The binder covered a largely acidic surface of a DUF402 domain-containing protein, made up of a helix rich in aspartate and glutamate and the strands and loops beside it. All structures and binding effects described here were inferred by computation, not observed.

Target sequence: MTPPTTFVRKRKRPTGCGLWPTYQLGTDEYGTWLFTPQHSRHRDGDGAFCEVAQTSPGGPGEHALHLVPRDGWWFATWRPSGVLVADVSTPPVLIGNEWTYVDLELDPYSRPDGSIGTMDWDDLAEARRNGLIDDTEHEAAVAASRTLEDHFTHATEPFGPHGWDRLKAAIALGLPPLTDFGEQPVDVAPL

The starting minibinder had 64 residues, with two helices joined by a loop: KKTKKQLEKALKRAKFKYAKAKRLQADPNHIYAPGGDYAPEMIAATIKSQKARIARLKRLLKKV

In silico complex, binder last:
């Protein structure tokens, strides 16, 4: 039985959006698990259609397991290359058939070489300086990034074996790539 | 509908992203995650997309 499909809508301030299809695998105590097979397509925020044809390890064209947390200011992705990365974000919410969040710039990561850190502090600072995020969002973003770095460091579930085991299981389903997602608008008004 | 102020903020942000990507592309010491946001092919794609976005935003601002 094929899992139902949904979308992820990643919004950027002041404008911009990413949109990609995913299989919704189910919900557990950690949240809702999503899976996008390698060679699936995505669209960017100005209506341009961008298929990631790259096969580079850790790239957008690689299999991606996602977790929408039950309660948290982030959206996480595991890739077969061993990359674990999160978008620090407004808490993702399901609006229609789209898991929607606003990207808050920081990208905490765990890489196959063992490095753990957070990217794009300068992007966050520029966004705050220009009023694109408020003090509450800034504080939540910093806290989320620190929490995720701690979890990656200590392999706190689901960031220990559980997430990697789910990625393996999702790949083993042999689900076909998601390449047909209609004409949904991509660059819409900010949330 | 996007306001003039929203378009001005978007243009400023796009210029920031473009300048950052150009700087990273030129940095011989840049360390990237394999296949991530800062891999060379993704930096090149960002430069291309932000350049196009800047041009589009400038055109929209002339209409406002």
């Amino acid at each position: 039985m094929t899992p139902p499909t949904t979308f992820v809508r990643k919004r950027k301030r002041p404008t911009g959006c990413g949109l990609w299809p995913t299989y919704q695998l189910g919900t557990d105590e950690y949240g809702t698990w999503l899976f996008t097979p390698q060679h699936s397509r995505h669209r960017d925020g100005d209506g341009a259609f961008c298929e990631v044809a790259q096969t580079s390890p850790g790239g957008p064209g690689e299999h991606a397991l996602h977790l929408v947390p039950r309660d948290g200011w982030w959206f996480a992705t595991w890739r077969p290359s061993g990359v674990l990365v999160a978008d620090v974000s407004t808490p993702p919410v399901l609006i229609g058939n789209e898991w929607t969040y606003v990207d808050l710039e920081l990208d905490p990561y765990s890489r196959p070489d063992g490095s753990i850190g957070t990217m794009d502090w300068d992007d966050l600072a520029e966004a705050r300086r220009n009023g694109l995020i408020d003090d509450t969002e800034h504080e939540a973003a910093v806290a989320a990034s620190r929490t995720l770095e701690d979890h990656f460091t200590h392999a706190t579930e689901p960031f220990g074996p559980h997430g990697w085991d789910r990625l393996k299981a999702a790949i083993a389903l042999g689900l076909p790539p998601l390449t047909d997602f209609g004409e949904q608008p991509v660059d819409v008004a900010p949330l | 509908k996007k306001t003039k102020k929203q378009l001005e903020k978007a243009l400023k942000r796009a210029k920031f992203k473009y300048a950052k990507a150009k700087r990273l592309q030129a940095d011989p010491n840049h360390i990237y995650a394999p296949g991530g946001d800062y891999a060379p092919e993704m930096i090149a794609a960002t430069i291309k997309s932000q350049k196009a976005r800047i041009a589009r935003l400038k055109r929209l601002l002339k209409k406002v």

Each candidate was compared with the parent, the best design up to that point.

The first candidate carried the swaps K12E and K20R in the binder's first helix. Lys12 had hydrogen-bonded to target Asn130, and Lys20 had formed salt bridges with target Asp120, Asp122 and Asp123. The pair was predicted to be severely damaging. No reliable pose emerged, though a glutamate might be repelled by this acidic surface.

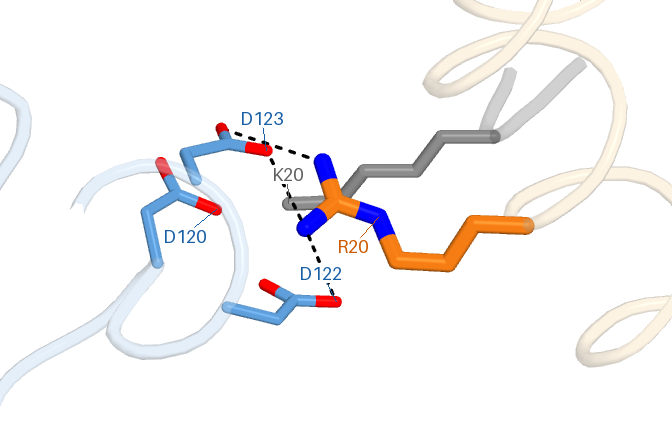
K20R is shown with the old side chain in gray, the new in orange, and target Asp120, Asp122 and Asp123 in blue. Here and below, any dashes link polar atoms that lie close in one sampled model; the text follows the consensus of the predictions, so the two can differ.

Next, F16Y and K20Y replaced the same Lys20 and nearby Phe16, which had rested against target Asp122, Asp123 and Glu126. The result was computed to be highly unfavorable. The binder could not be placed with confidence, plausibly because it had lost a positive charge facing the aspartates.

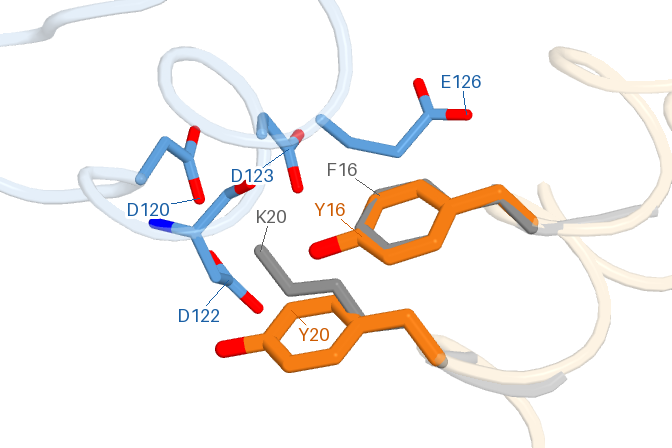
K20Y and F16Y are laid onto the parent's pose beside target Asp120, Asp122, Asp123 and Glu126.

K9I changed a first-helix lysine that lay against target Pro14 and Leu132, while G36D changed a loop glycine that grazed target Gly58. Together they were predicted to strengthen binding greatly, and this candidate became the parent. Ile9 kept the Leu132 contact, and the binder's loop gained contacts with target Tyr109, Arg111 and Met119, although Asp36 sat near the like charges of target Asp107 and Asp120. Either a better hydrophobic match or the resettled loop could explain the gain.

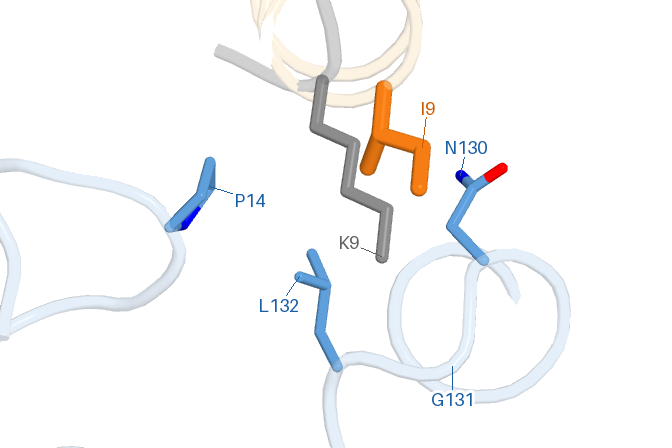
K9I is shown with target Pro14, Asn130 and Leu132.

K20A and D36N then removed both the lysine bridging the target's aspartate cluster and the new loop charge near target Asp107 and Asp120. This was predicted to weaken binding sharply. There was no dependable pose to inspect, but any relief of repulsion was probably too small to repay the lost salt bridges.

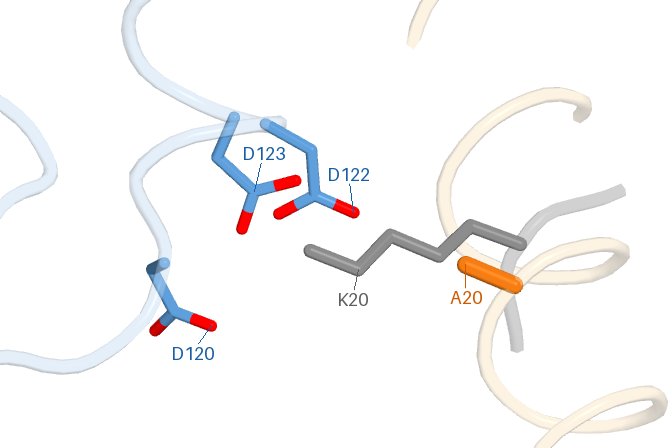
K20A is shown with target Asp120, Asp122 and Asp123.

Another candidate combined F16H, at the ring lying on the target's acidic helix, with P34E, at a loop proline touching target Val83, Tyr109 and Arg111. It was computed to be very unfavorable. In a shifted pose, His16 hydrogen-bonded to target Asp122 and Asp123, while Glu34 made only glancing contact. The new polar bonds apparently could not replace the lost packing.

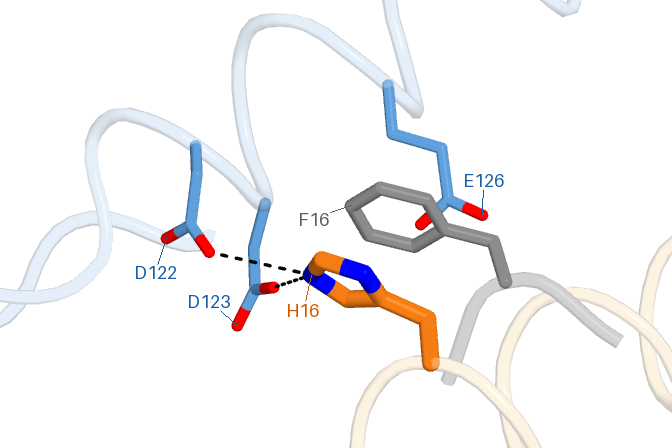
F16H is shown with target Asp122, Asp123 and Glu126.

F16H was also paired with A33T, at a loop alanine that had contacted target Tyr109 and Met119. These swaps were predicted to be heavily damaging. The binder moved, with His16 hydrogen-bonding to target Asp123 and Thr33 to target Lys10. Binder Arg13 lost its salt bridge to target Glu126, suggesting that the first helix was less well seated.

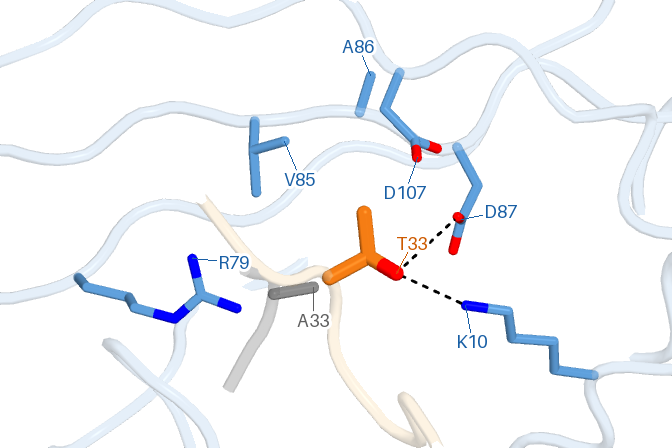
A33T, with the old binder laid onto the new pose, appears near target Lys10, Val85, Asp87 and Asp107.

In the second helix, E41V replaced a glutamate that brushed target Ser56, Pro57 and Gly59, and L60Q replaced a leucine with no lasting target contact. Binding was predicted to weaken greatly. Neither new residue engaged the target, and the binder's loop lost packing at Ile31 and Pro34. Direct contacts did not explain this, though the binder's own fold may have suffered.

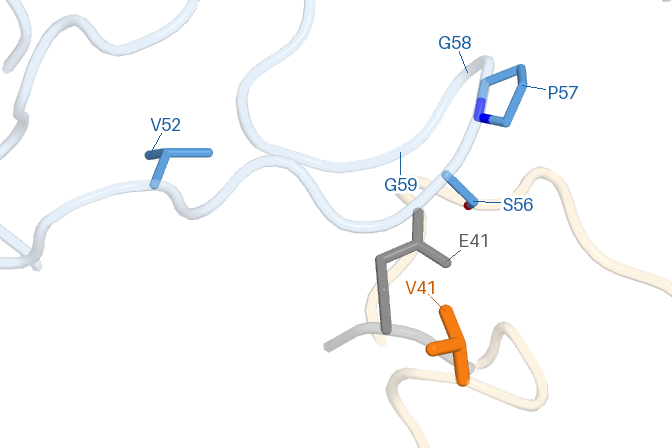
E41V is shown with target Ser56, Pro57 and Gly59.

A33F and D37K both fell in the loop, where Ala33 had touched target Tyr109 and Met119 and Asp37 had paired with target Lys12. The combination was predicted to be advantageous and became the new parent. The pose shifted: Phe33 lay against target Arg111 and Asp113, Lys37 bridged target Asp107 and Asp120, and binder Asp36 paired with Arg111. Better charge matching and the larger ring may both have contributed.

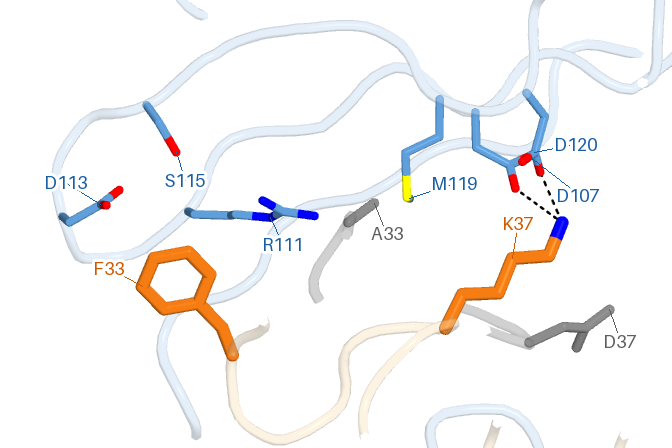
A33F and D37K, with the old binder laid onto the new pose, appear beside target Asp107, Arg111, Asp113 and Asp120.

On this parent, F16H altered the ring on the acidic helix, and R56K altered a second-helix arginine that bridged to target Asp46. The candidate was computed to be unfavorable. His16 hydrogen-bonded to target Asp123 and still touched Glu126, but Lys56 scarcely reached Asp46, and binder Lys17 lost its bridge to target Glu105. Reduced packing or lost ion pairs could have been responsible.

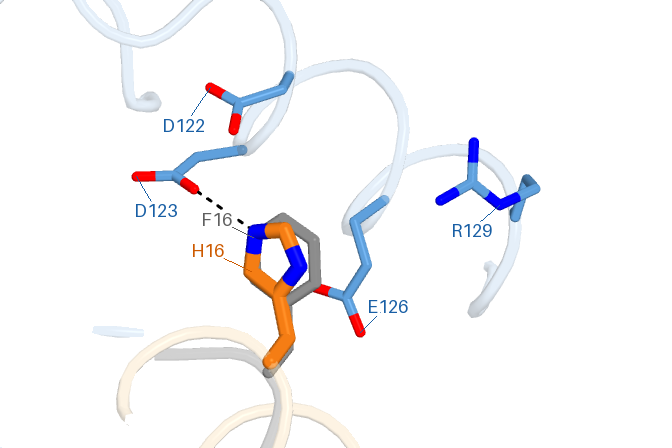
F16H is shown with target Asp122, Asp123, Glu126 and Arg129.

K2H and K20S replaced one lysine touching target Thr15 and another at the aspartate cluster. They were predicted to weaken binding substantially. His2 kept Thr15 and added target Pro190, whereas Ser20 only skimmed target Asp122. The likelier cause was the short, neutral serine, which could form no salt bridges.

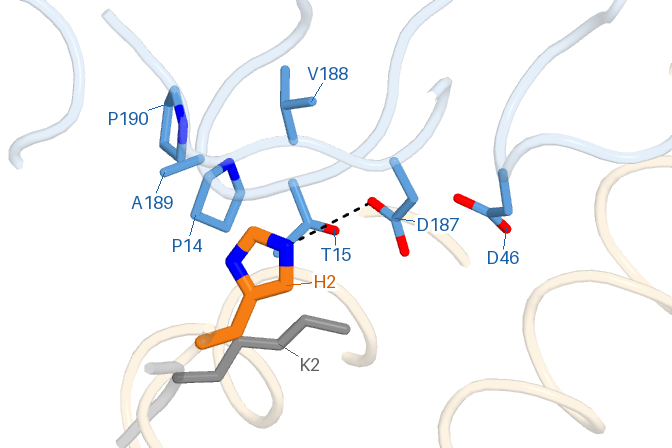
K2H is shown with target Thr15 and Pro190.

R53K and R56K exchanged the arginines at target Asp46, where Arg53 had supplied packing and Arg56 a salt bridge. The swaps were predicted to be tolerated, with no clear gain, so the parent stayed. Lys53 took over the bridge as Lys56 let go, suggesting that either position could supply the charge.

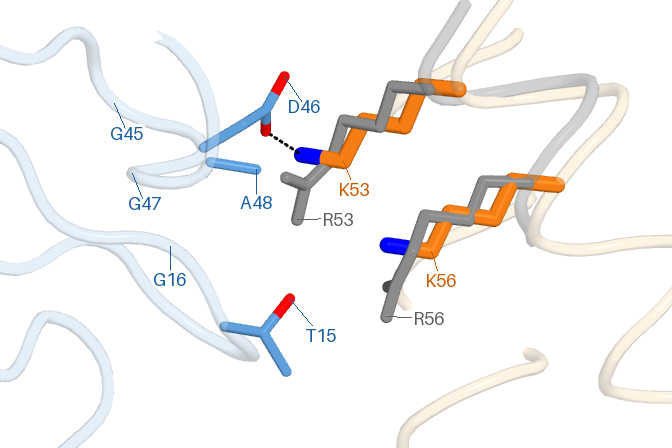
R53K and R56K are shown with target Gly45, Asp46 and Gly47.

K12R and R53Y changed a lysine that now only grazed target Glu126 and Asn130, and the arginine resting on target Asp46. Their effect was computed to be about neutral, and neither was kept. Arg12 hydrogen-bonded to Asn130, and Tyr53 lay along target Gly47, Ala48 and Phe49. Loss of binder Arg56's salt bridge may have offset these additions.

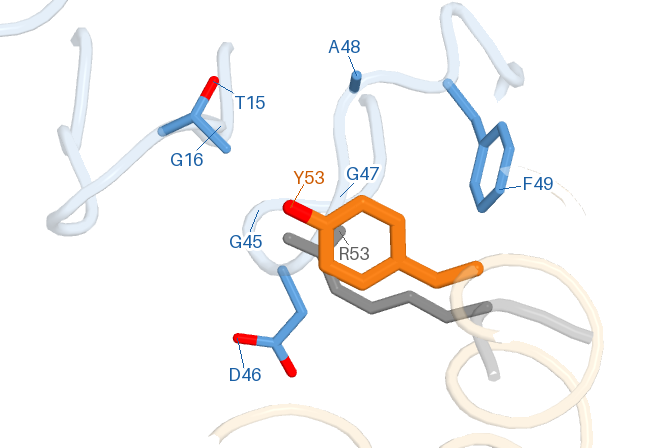
R53Y is shown with target Asp46, Gly47, Ala48 and Phe49.

Back in the loop, K37G replaced the lysine bridging target Asp107 and Asp120, and Y38F replaced a tyrosine that touched target Met119 and hydrogen-bonded to Asp120. This was predicted to be strongly damaging. Gly37 made no persistent contact and Phe38 retained only Met119, so the cost probably came from releasing the aspartates.

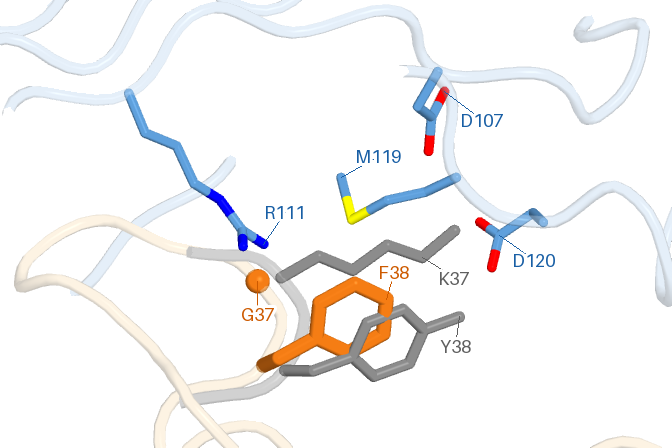
Y38F and K37G are shown with target Asp107, Met119 and Asp120.

Q6V and A10I lay early in the first helix, where Gln6 had lightly touched target Pro14 and Leu191 and Ala10 had sat against Pro14. Predicted binding was essentially unchanged, and the parent was retained. Val6 lost contact, while Ile10 reached target Thr15 as well as Pro14. The extra packing may have been balanced by binder Lys17 losing target Glu105.

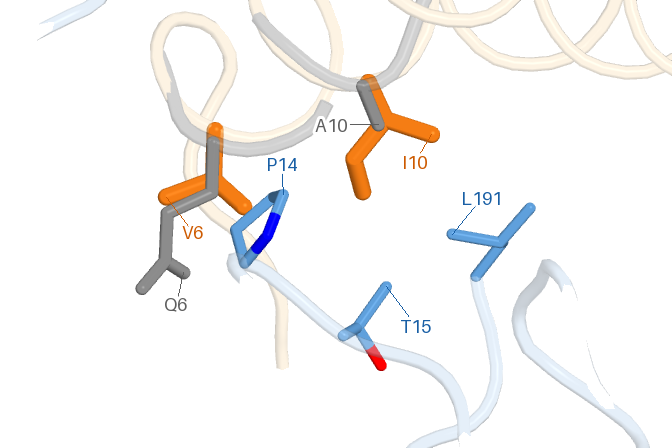
A10I and Q6V are shown with target Pro14, Thr15 and Leu191.

I9L and K20R changed the isoleucine against target Pro14, Asn130 and Leu132, and the lysine at the aspartate cluster. The pair was computed to be markedly unfavorable. Arg20 preserved the lysine's salt bridges, but Leu9 lost Leu132, and binder Lys17 lost its bridges to target Glu105 and Asp123. Side-chain shape therefore seemed to matter alongside charge, although neither swap could be blamed alone.

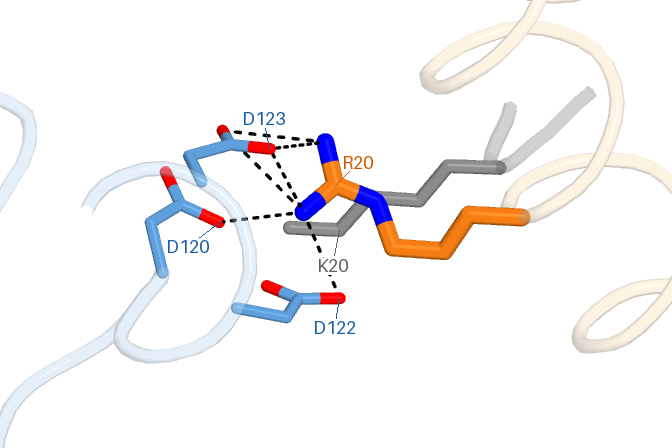
K20R is shown with target Asp120, Asp122 and Asp123.

The best-ranked design overall carried K9I, A33F, G36D and D37K, and was predicted to bind far better than the start: KKTKKQLEIALKRAKFKYAKAKRLQADPNHIYFPGDKYAPEMIAATIKSQKARIARLKRLLKKV

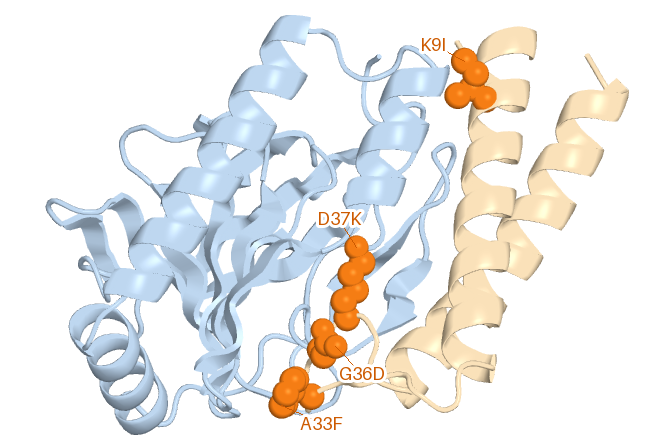
The final complex shows the target in pale blue, the binder in pale orange, and side chains that differ from the start as orange spheres.

The predictions favored a binder that met the target's acidic surface with well-placed positive charges: Arg13 at target Glu105 and Glu126, Lys17 at Glu105 and Asp123, Lys20 at Asp120, Asp122 and Asp123, and Lys37 at Asp107 and Asp120. Around these, they favored hydrophobic Ile9 by target Pro14 and Leu132, aromatic Phe16 on the acidic helix, Phe33 and acidic Asp36 at target Arg111, and Tyr38 hydrogen-bonding to target Asp120. Binder positions 6, 10 and 53 appeared more permissive.

Because swaps came in pairs, these single-residue preferences remained inferences. Still, the predictions argued against replacing binder Lys20, even with arginine, making the ring at position 16 more polar, or stripping the charge and hydroxyl from positions 37 and 38. They also called for caution at binder Glu41 and Leu60, despite their scant contact with the target.